# Reading a minibinder's interface with a Roadblock/LAMTOR2 protein

The starting design is a 92-residue minibinder that lays its second and third helices against a Roadblock/LAMTOR2 domain-containing protein from Candidatus Nitrosotenuis uzonensis.

Starting design: MSDREELARRLYAKLEREFNRFRRAAAAAGDLSDEERDRADLDAFDALFDIPDRPGGEDPEDRAWARSVGRQIIWEFWLRVQRARAERRRRR

Target: MLMSVSLERTQEISFLCKNLLSIEKIICASVVNNRGKIIESEFKNNILNLSDTELEMLYMQRALQTSMIKELDCKLGKWSYTITDRDFIVEIIIPFDDGMIFIAAESGIKIHNLIPQIHEIIDASIDIETKESVSC

The predicted pose of the binder on its target:
Amino acid sequence: MLMSVSLERTQEISFLCKNLLSIEKIICASVVNNRGKIIESEFKNNILNLSDTELEMLYMQRALQTSMIKELDCKLGKWSYTITDRDFIVEIIIPFDDGMIFIAAESGIKIHNLIPQIHEIIDASIDIETKESVSC
Amino acid sequence: MSDREELARRLYAKLEREFNRFRRAAAAAGDLSDEERDRADLDAFDALFDIPDRPGGEDPEDRAWARSVGRQIIWEFWLRVQRARAERRRRR
């Protein structure tokens, strides 16, 4: 029997992405697995100006990077988020399941104000059964 | 040499063989567009993930360790691809 999270989990993730876009400054929200594959994605406006292939290359790179970041969780504490601040957008990456939530927001936003709002939406939208990685 | 060092060596060899097969296939295909090359690279890396994700020792700790080491190796190959990609873009 397939272990399908399945339809219900997929619907939760879709709901999460849509709810993240309720935050005014967020442009895009994607849940991406540990192989860089999109599980669900929502966009307000396509301001990223990336082709499908360029976006896939970005997600592949981020999936590899997040794998390496998690390596030190047992020594440095659990990774909370990564921010990449750019001229046009801010990338915010949050661990989620075996992969990540990728969020793009308008540049110039005060990130420390945004992070708690994002976490509230994650908590409200999804039944988080994320376990820490096995012991070190 | 530990059992884990031997496993890492085997993982590297498997990953390197598969990576080189994709590189040779891309070279044989000739004048790929940038998008076609990027697609081929993405397909290659998707295939590479299968190697460390495959059960190796059946012990959950060994599986987790193999995934971790394998992904570090894949990251090194990714950097080679990105360097080559950047070089091609400069020549244009």

The binder's Leu42, Phe45, Phe49, Trp75 and Trp78 cover a hydrophobic patch formed by target Met57, Met60, Leu64 and Met68. Alongside it, binder Asp46, Asp50 and Asp53 form salt bridges with target Arg35, in a loop.

All structures here are predicted, and every change in binding is computed from them rather than measured. Each step mutates the incumbent, the best binder so far, and is compared with it.

## Helix 2 and the edges of helix 3

Q: What do Asp38→Ser and Asp46→Ile do in step 1?

A: Predicted affinity decreases sharply. Binder Asp38 rests against target Thr53 and Met57, while binder Asp46 pairs with target Arg35. Isoleucine cannot answer that positive charge, a plausible cost, but the mutant has no reliable modelled position in which to check it.

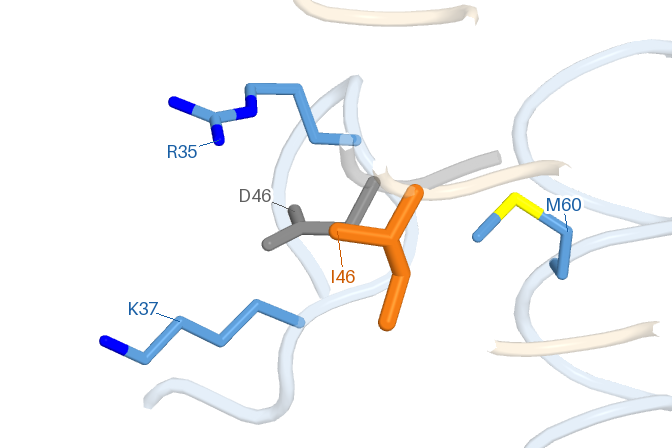
Asp46→Ile near target Arg35, Lys37 and Met60, with the old side chain gray, the new one orange and target residues blue. Here and below, any dashes link polar atoms that lie close in one sampled model; only those that persist from model to model count as bonds in the text.

Q: How about Leu42→Val with Gln82→Val in step 2?

A: Expect a much weaker binder. Val42 reaches the same target residues as leucine, and Gln82 has little contact to lose. However, binder Phe45 leaves target Met60, and binder Trp78 loses its hydrogen bond to target Gln61. Valines, branched close to the backbone, may unsettle the helices.

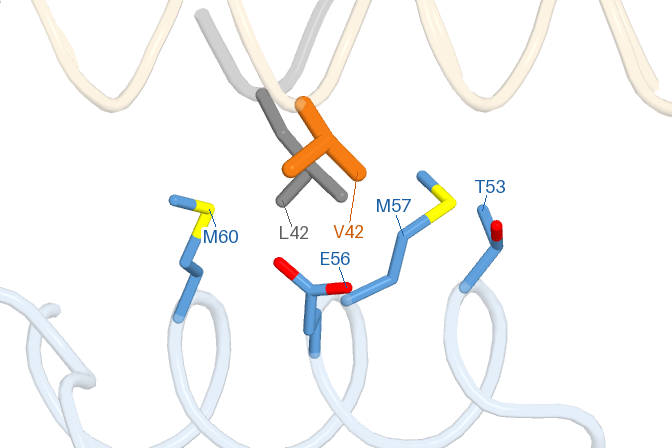
Leu42→Val beside target Thr53, Glu56, Met57 and Met60.

Q: Step 3 combines Gln72→Arg and Ile74→Leu. What follows?

A: Predicted affinity increases, and both mutations enter the incumbent. Where glutamine only grazes target Glu71, the longer, positive arginine forms a salt bridge. Leu74 eases away from target Leu64, so the charge pair is the likelier benefit, though neither mutation is tested alone.

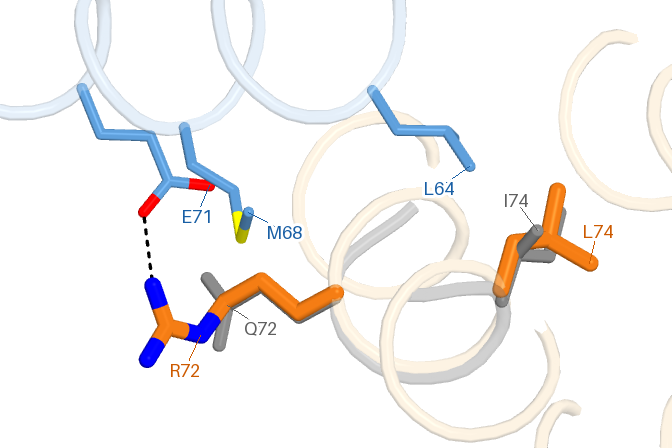
Gln72→Arg and Ile74→Leu with target Leu64, Met68 and Glu71.

Q: What happens with Phe49→Ala and Arg72→Lys in step 4?

A: They are expected to hurt badly. Lys72 keeps the bridge to target Glu71, but Ala49 cannot reach target Met60 or Leu64 as the ring does. Uncovering that hydrophobic surface probably contributes.

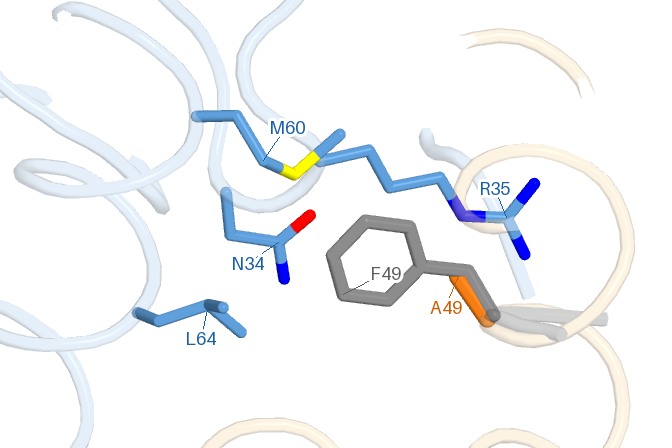
Phe49→Ala near target Asn34, Arg35, Met60 and Leu64.

## Around target Thr53 and the hydrophobic patch

Q: Where do Glu35→Asp and Asp46→Ser lead in step 5?

A: To a large decrease in predicted affinity. The shorter Asp35 loses a hydrogen bond to target Thr53. Ser46 hydrogen-bonds to target Lys37 but gives up the salt bridge to target Arg35, perhaps a poor exchange beside a positive loop.

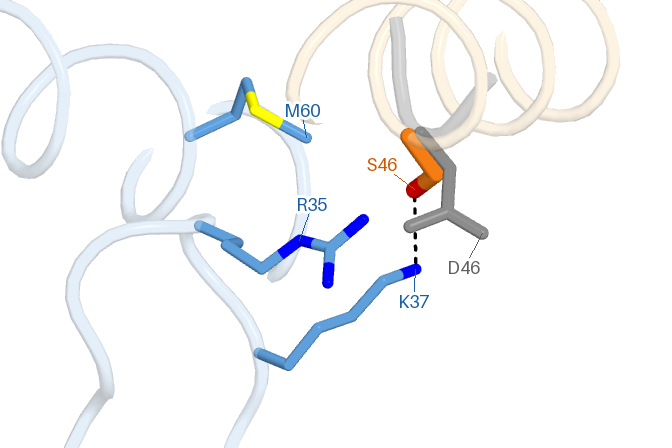
Asp46→Ser beside target Arg35, Lys37 and Met60.

Q: Step 6 brings Leu42→Met and Arg85→Phe. How does it fare?

A: This is expected to be a far weaker binder. Met42 trades target Glu56 for Thr53, while Phe85 keeps target Met57 and adds Glu54, an acid it cannot neutralize. Binder Glu35 and Asp38 lose their respective contacts with target Thr53 and Met57, suggesting that helix 2 sits less well.

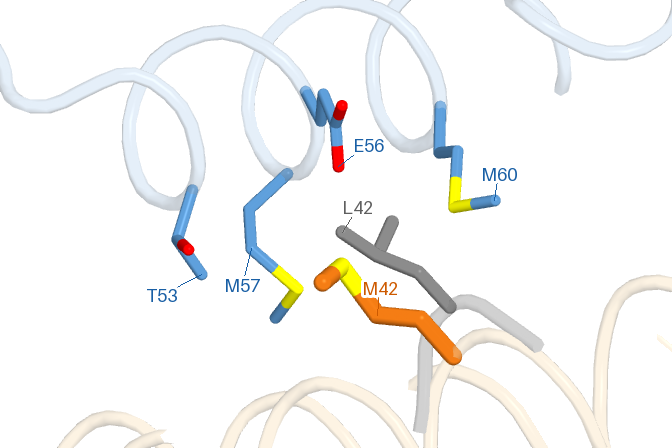
Leu42→Met among target Thr53, Glu56, Met57 and Met60.

Q: What of Glu35→Leu with Trp75→Leu in step 7?

A: Predicted affinity falls steeply, and the complex cannot be modelled with confidence. Leu35 cannot reproduce the hydrogen bond to target Thr53, and Leu75 is probably too small to replace a ring spanning target Gln61, Leu64, Gln65 and Met68.

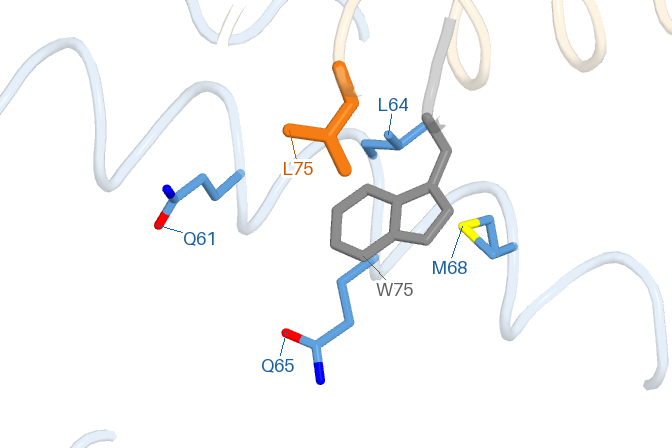
Trp75→Leu facing target Gln61, Leu64, Gln65 and Met68.

Q: And Glu35→His with Leu74→Phe in step 8?

A: The pair is expected to hurt greatly. Histidine may disrupt the hydrogen bond to target Thr53, and phenylalanine adds bulk where leucine only brushes target Leu64. With the binder's placement uncertain, the cause stays open.

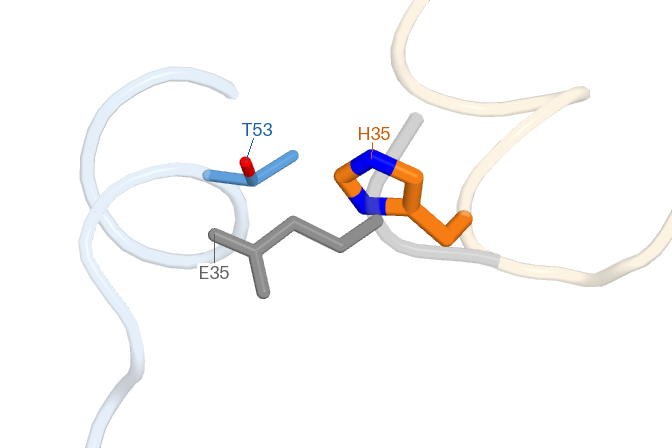
Glu35→His next to target Thr53.

Q: Step 9 introduces Glu35→Pro and Phe49→Tyr. What is the effect?

A: A much weaker binder is predicted. Proline loses the hydrogen bond to target Thr53. Tyr49 hydrogen-bonds to the backbone of target Asn34, as binder Arg71 ceases to, and leaves target Met60 and Leu64. Its hydroxyl may draw the ring off the hydrophobic patch.

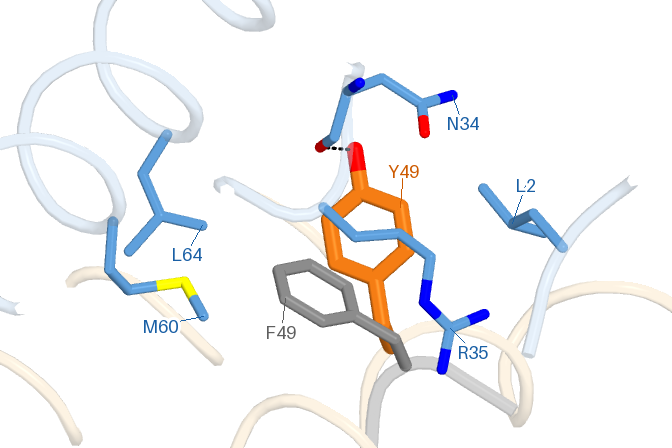
Phe49→Tyr with target Asn34, Arg35, Met60 and Leu64.

Q: What comes of Asp38→Asn and Ser68→Ile in step 10?

A: They are expected to help, and both are carried forward. Asn38 keeps aspartate's packing and adds a hydrogen bond to target Thr53. Ile68 exchanges serine's hydrogen bond to target Glu71 for packing against Glu71 and Val134. Binder Glu35, Leu42 and Ala64 also gain contacts with target Ser51, Thr53 and Glu132, respectively. Both ends of the interface seem better seated, so the credit cannot be divided.

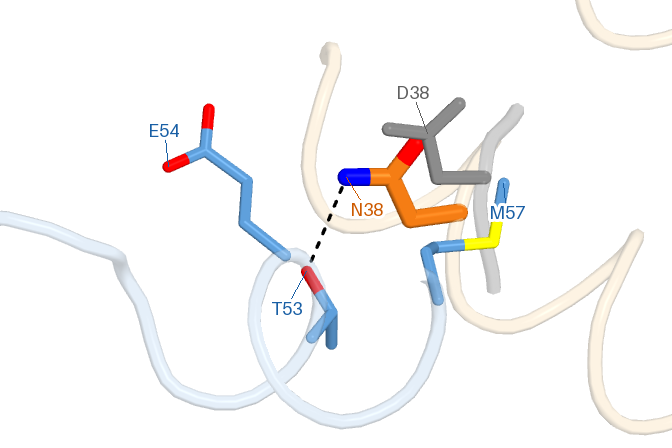
Asp38→Asn beside target Thr53, Glu54 and Met57.

## The central patch and the residues behind it

Q: How do Glu35→Asp and Trp78→Phe fare in step 11?

A: Predicted affinity is about unchanged, and the incumbent stays. Phe78 loses the hydrogen bond to target Gln61 but still covers target Met57, Met60, Gln61 and Leu64, suggesting that coverage matters more. Asp35 lets go of target Ser51 yet still bonds to Thr53. Its tolerance here points toward Ser46 as the problem in step 5, although the backgrounds differ.

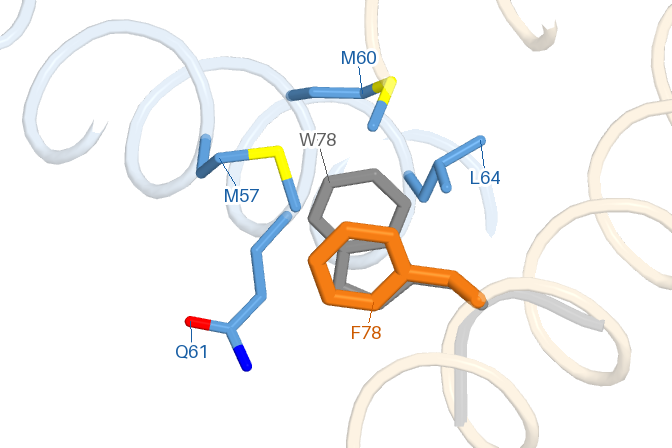
Trp78→Phe against target Met57, Met60, Gln61 and Leu64.

Q: What about Ser33→Thr and Leu48→Gly in step 12?

A: Predicted affinity decreases. Neither position touches the target steadily, before or after, so the effect appears indirect. Glycine may loosen helix 2, where binder Asp46 switches its salt bridge from target Arg35 to Lys37.

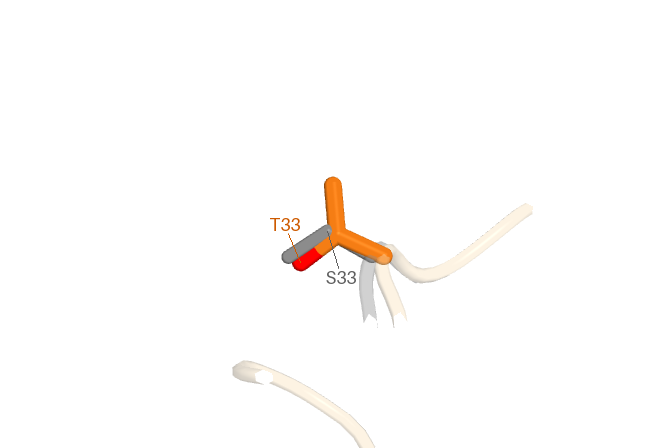
Ser33→Thr, with no target residue near enough to draw.

Q: Step 13 pairs Asp41→Ala with Trp78→Phe. What results?

A: The design is expected to bind far more weakly, and no dependable arrangement emerges. Phe78 preserves the packing in step 11, which casts suspicion on Ala41 or the combination. Binder Asp41 has no steady target partner, so contacts do not explain this.

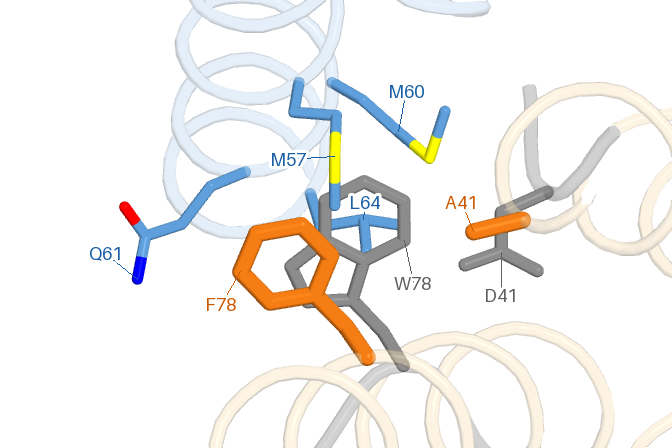
Trp78→Phe and Asp41→Ala with target Met57, Met60, Gln61 and Leu64.

Q: What do Asn38→Arg and Leu42→Arg bring in step 14?

A: A steep drop in predicted affinity, with no trustworthy placement. The original residues fit against target Thr53 and Met57, with leucine also reaching target Glu56 and Met60. Long, charged side chains probably crowd this largely nonpolar site, despite the nearby acid.

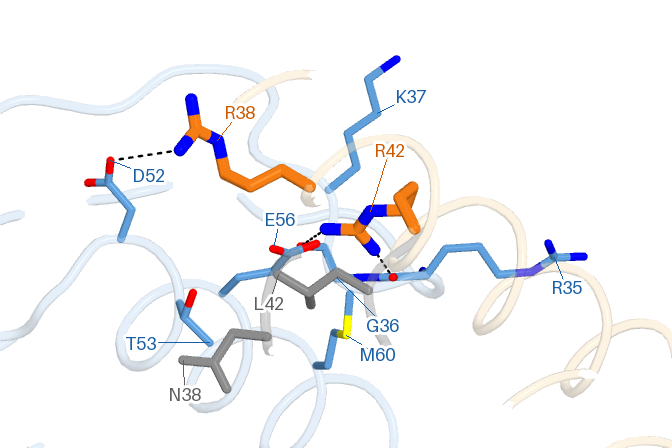
Leu42→Arg and Asn38→Arg near target Arg35, Lys37, Thr53, Glu56 and Met60.

Q: And Leu42→Phe with Arg67→Asn in step 15?

A: These are expected to hurt severely. The ring may be too bulky for leucine's place against target Met57 and Met60, and asparagine cannot keep arginine's salt bridge to target Glu132. The modelled complex is too uncertain to separate these explanations.

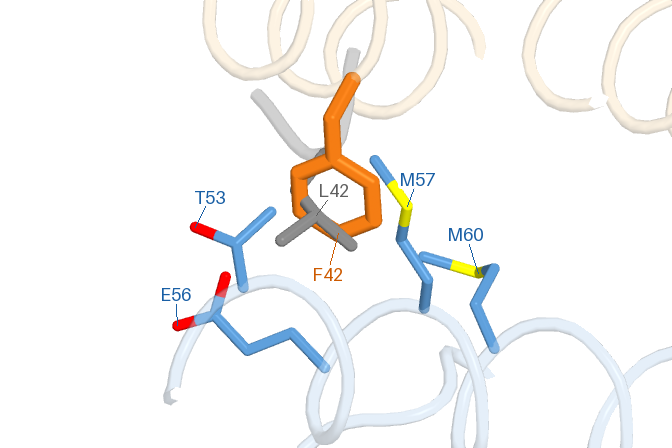
Leu42→Phe facing target Thr53, Glu56, Met57 and Met60.

Q: How does step 16, Leu42→Arg with Trp78→Ile, turn out?

A: Predicted affinity decreases greatly, and the binder finds no convincing position. Both original side chains touch target Met57 and Met60. Charging one and shrinking the other plausibly strips those methionines of their nonpolar cover.

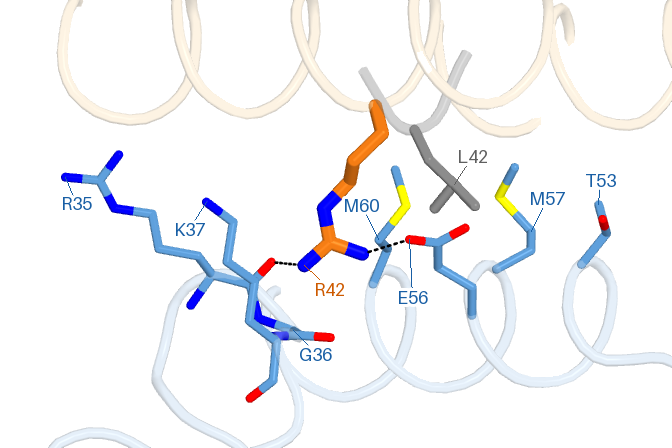
Leu42→Arg near target Arg35, Glu56, Met57 and Met60.

## The target's Arg35 loop and C-terminal tail

Q: What follows from Asp50→Leu and Ala64→Phe in step 17?

A: A weaker binder is expected. Phe64 extends alanine's contact with target Glu132 to Ser133 and Val134. However, Leu50 cannot form a salt bridge with target Arg35, and binder Asp46 turns from that arginine to target Lys37. The added tail contact apparently fails to repay those losses.

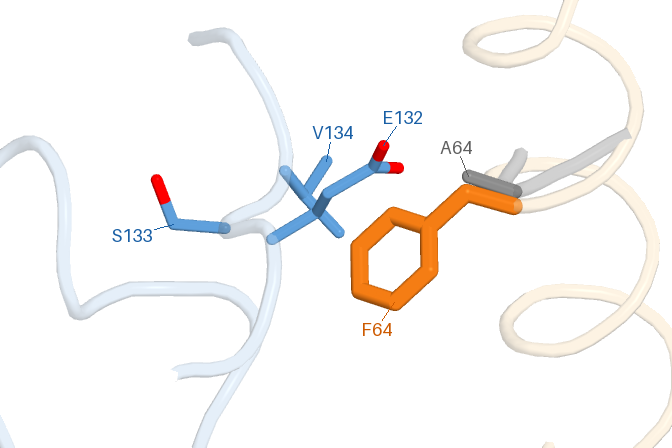
Ala64→Phe along target Glu132, Ser133 and Val134.

Q: Step 18 makes Arg39→Tyr and Phe49→Tyr. What happens?

A: Predicted affinity decreases sharply. Tyr39 touches target Thr53 but forfeits the salt bridge to target Glu56. Tyr49 keeps target Arg35 and Leu64 yet again loses Met60, and contacts with the target's tail also go. Either mutation could be responsible.

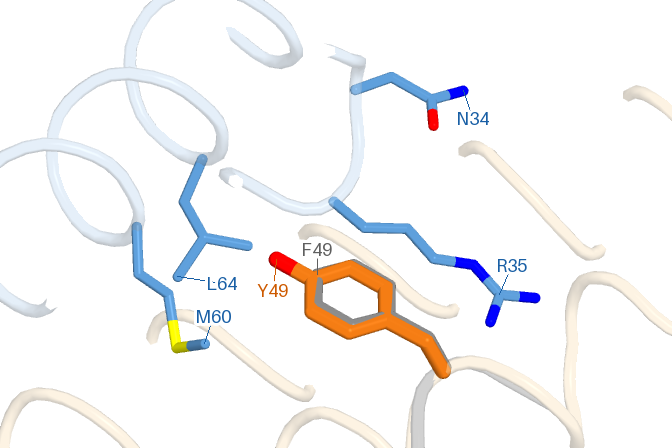
Phe49→Tyr beside target Asn34, Arg35, Met60 and Leu64.

Q: What do Phe49→Leu and Ile68→Ala do in step 19?

A: Predicted affinity holds roughly level, and the incumbent remains. Ala68 keeps target Glu71 but loses Val134. Leu49 gives up target Leu64 while retaining Arg35 and Met60. Since alanine and tyrosine at this position both lose target Met60, that contact may be the important one.

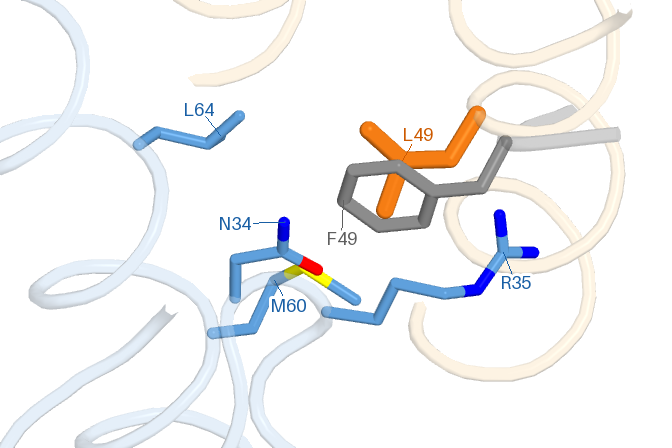
Phe49→Leu near target Asn34, Arg35, Met60 and Leu64.

## The whole interface

The best design comes from step 10 and carries Asp38→Asn, Ser68→Ile, Gln72→Arg and Ile74→Leu. It is expected to be a far stronger binder than the start.

Final design: MSDREELARRLYAKLEREFNRFRRAAAAAGDLSDEERNRADLDAFDALFDIPDRPGGEDPEDRAWARIVGRRILWEFWLRVQRARAERRRRR

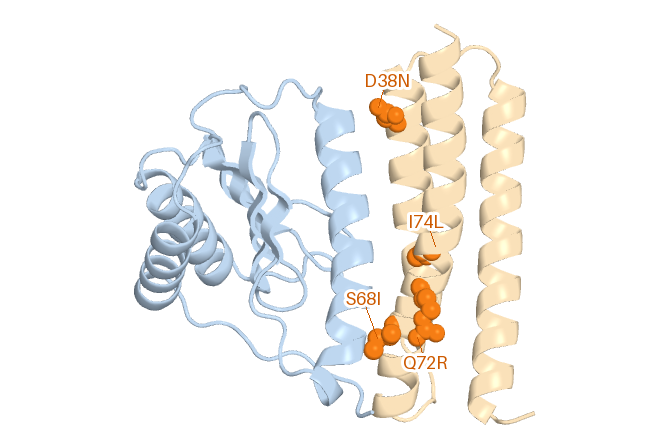
The final complex, with the target pale blue, the binder pale orange and side chains that differ from the start as orange spheres.

So what does this target want? The predictions favor a hydrophobic center of binder Leu42, Phe45, Phe49, Trp75 and Trp78 over the target's methionines and Leu64. Leucine at 49 and phenylalanine at 78 each appear tolerable in one pairing, whereas every design that replaces Leu42 fares much worse.

Around that center, they favor acids at binder positions 46, 50 and 53 facing target Arg35, and arginines at 39, 67 and 72 facing target Glu56, Glu132 and Glu71. Hydrogen-bonding side chains at binder 35 and 38 suit target Thr53, and a nonpolar residue suits binder 68.

Because the mutations come in pairs, advice on single positions remains inference. Still, the predictions argue against charge or extra bulk at binder 42, alanine or tyrosine at 49, smaller aliphatic replacements for the central tryptophans, and removing the acids around target Arg35. They also urge care with binder Asp41 and Leu48, which may support the interface without steadily touching the target.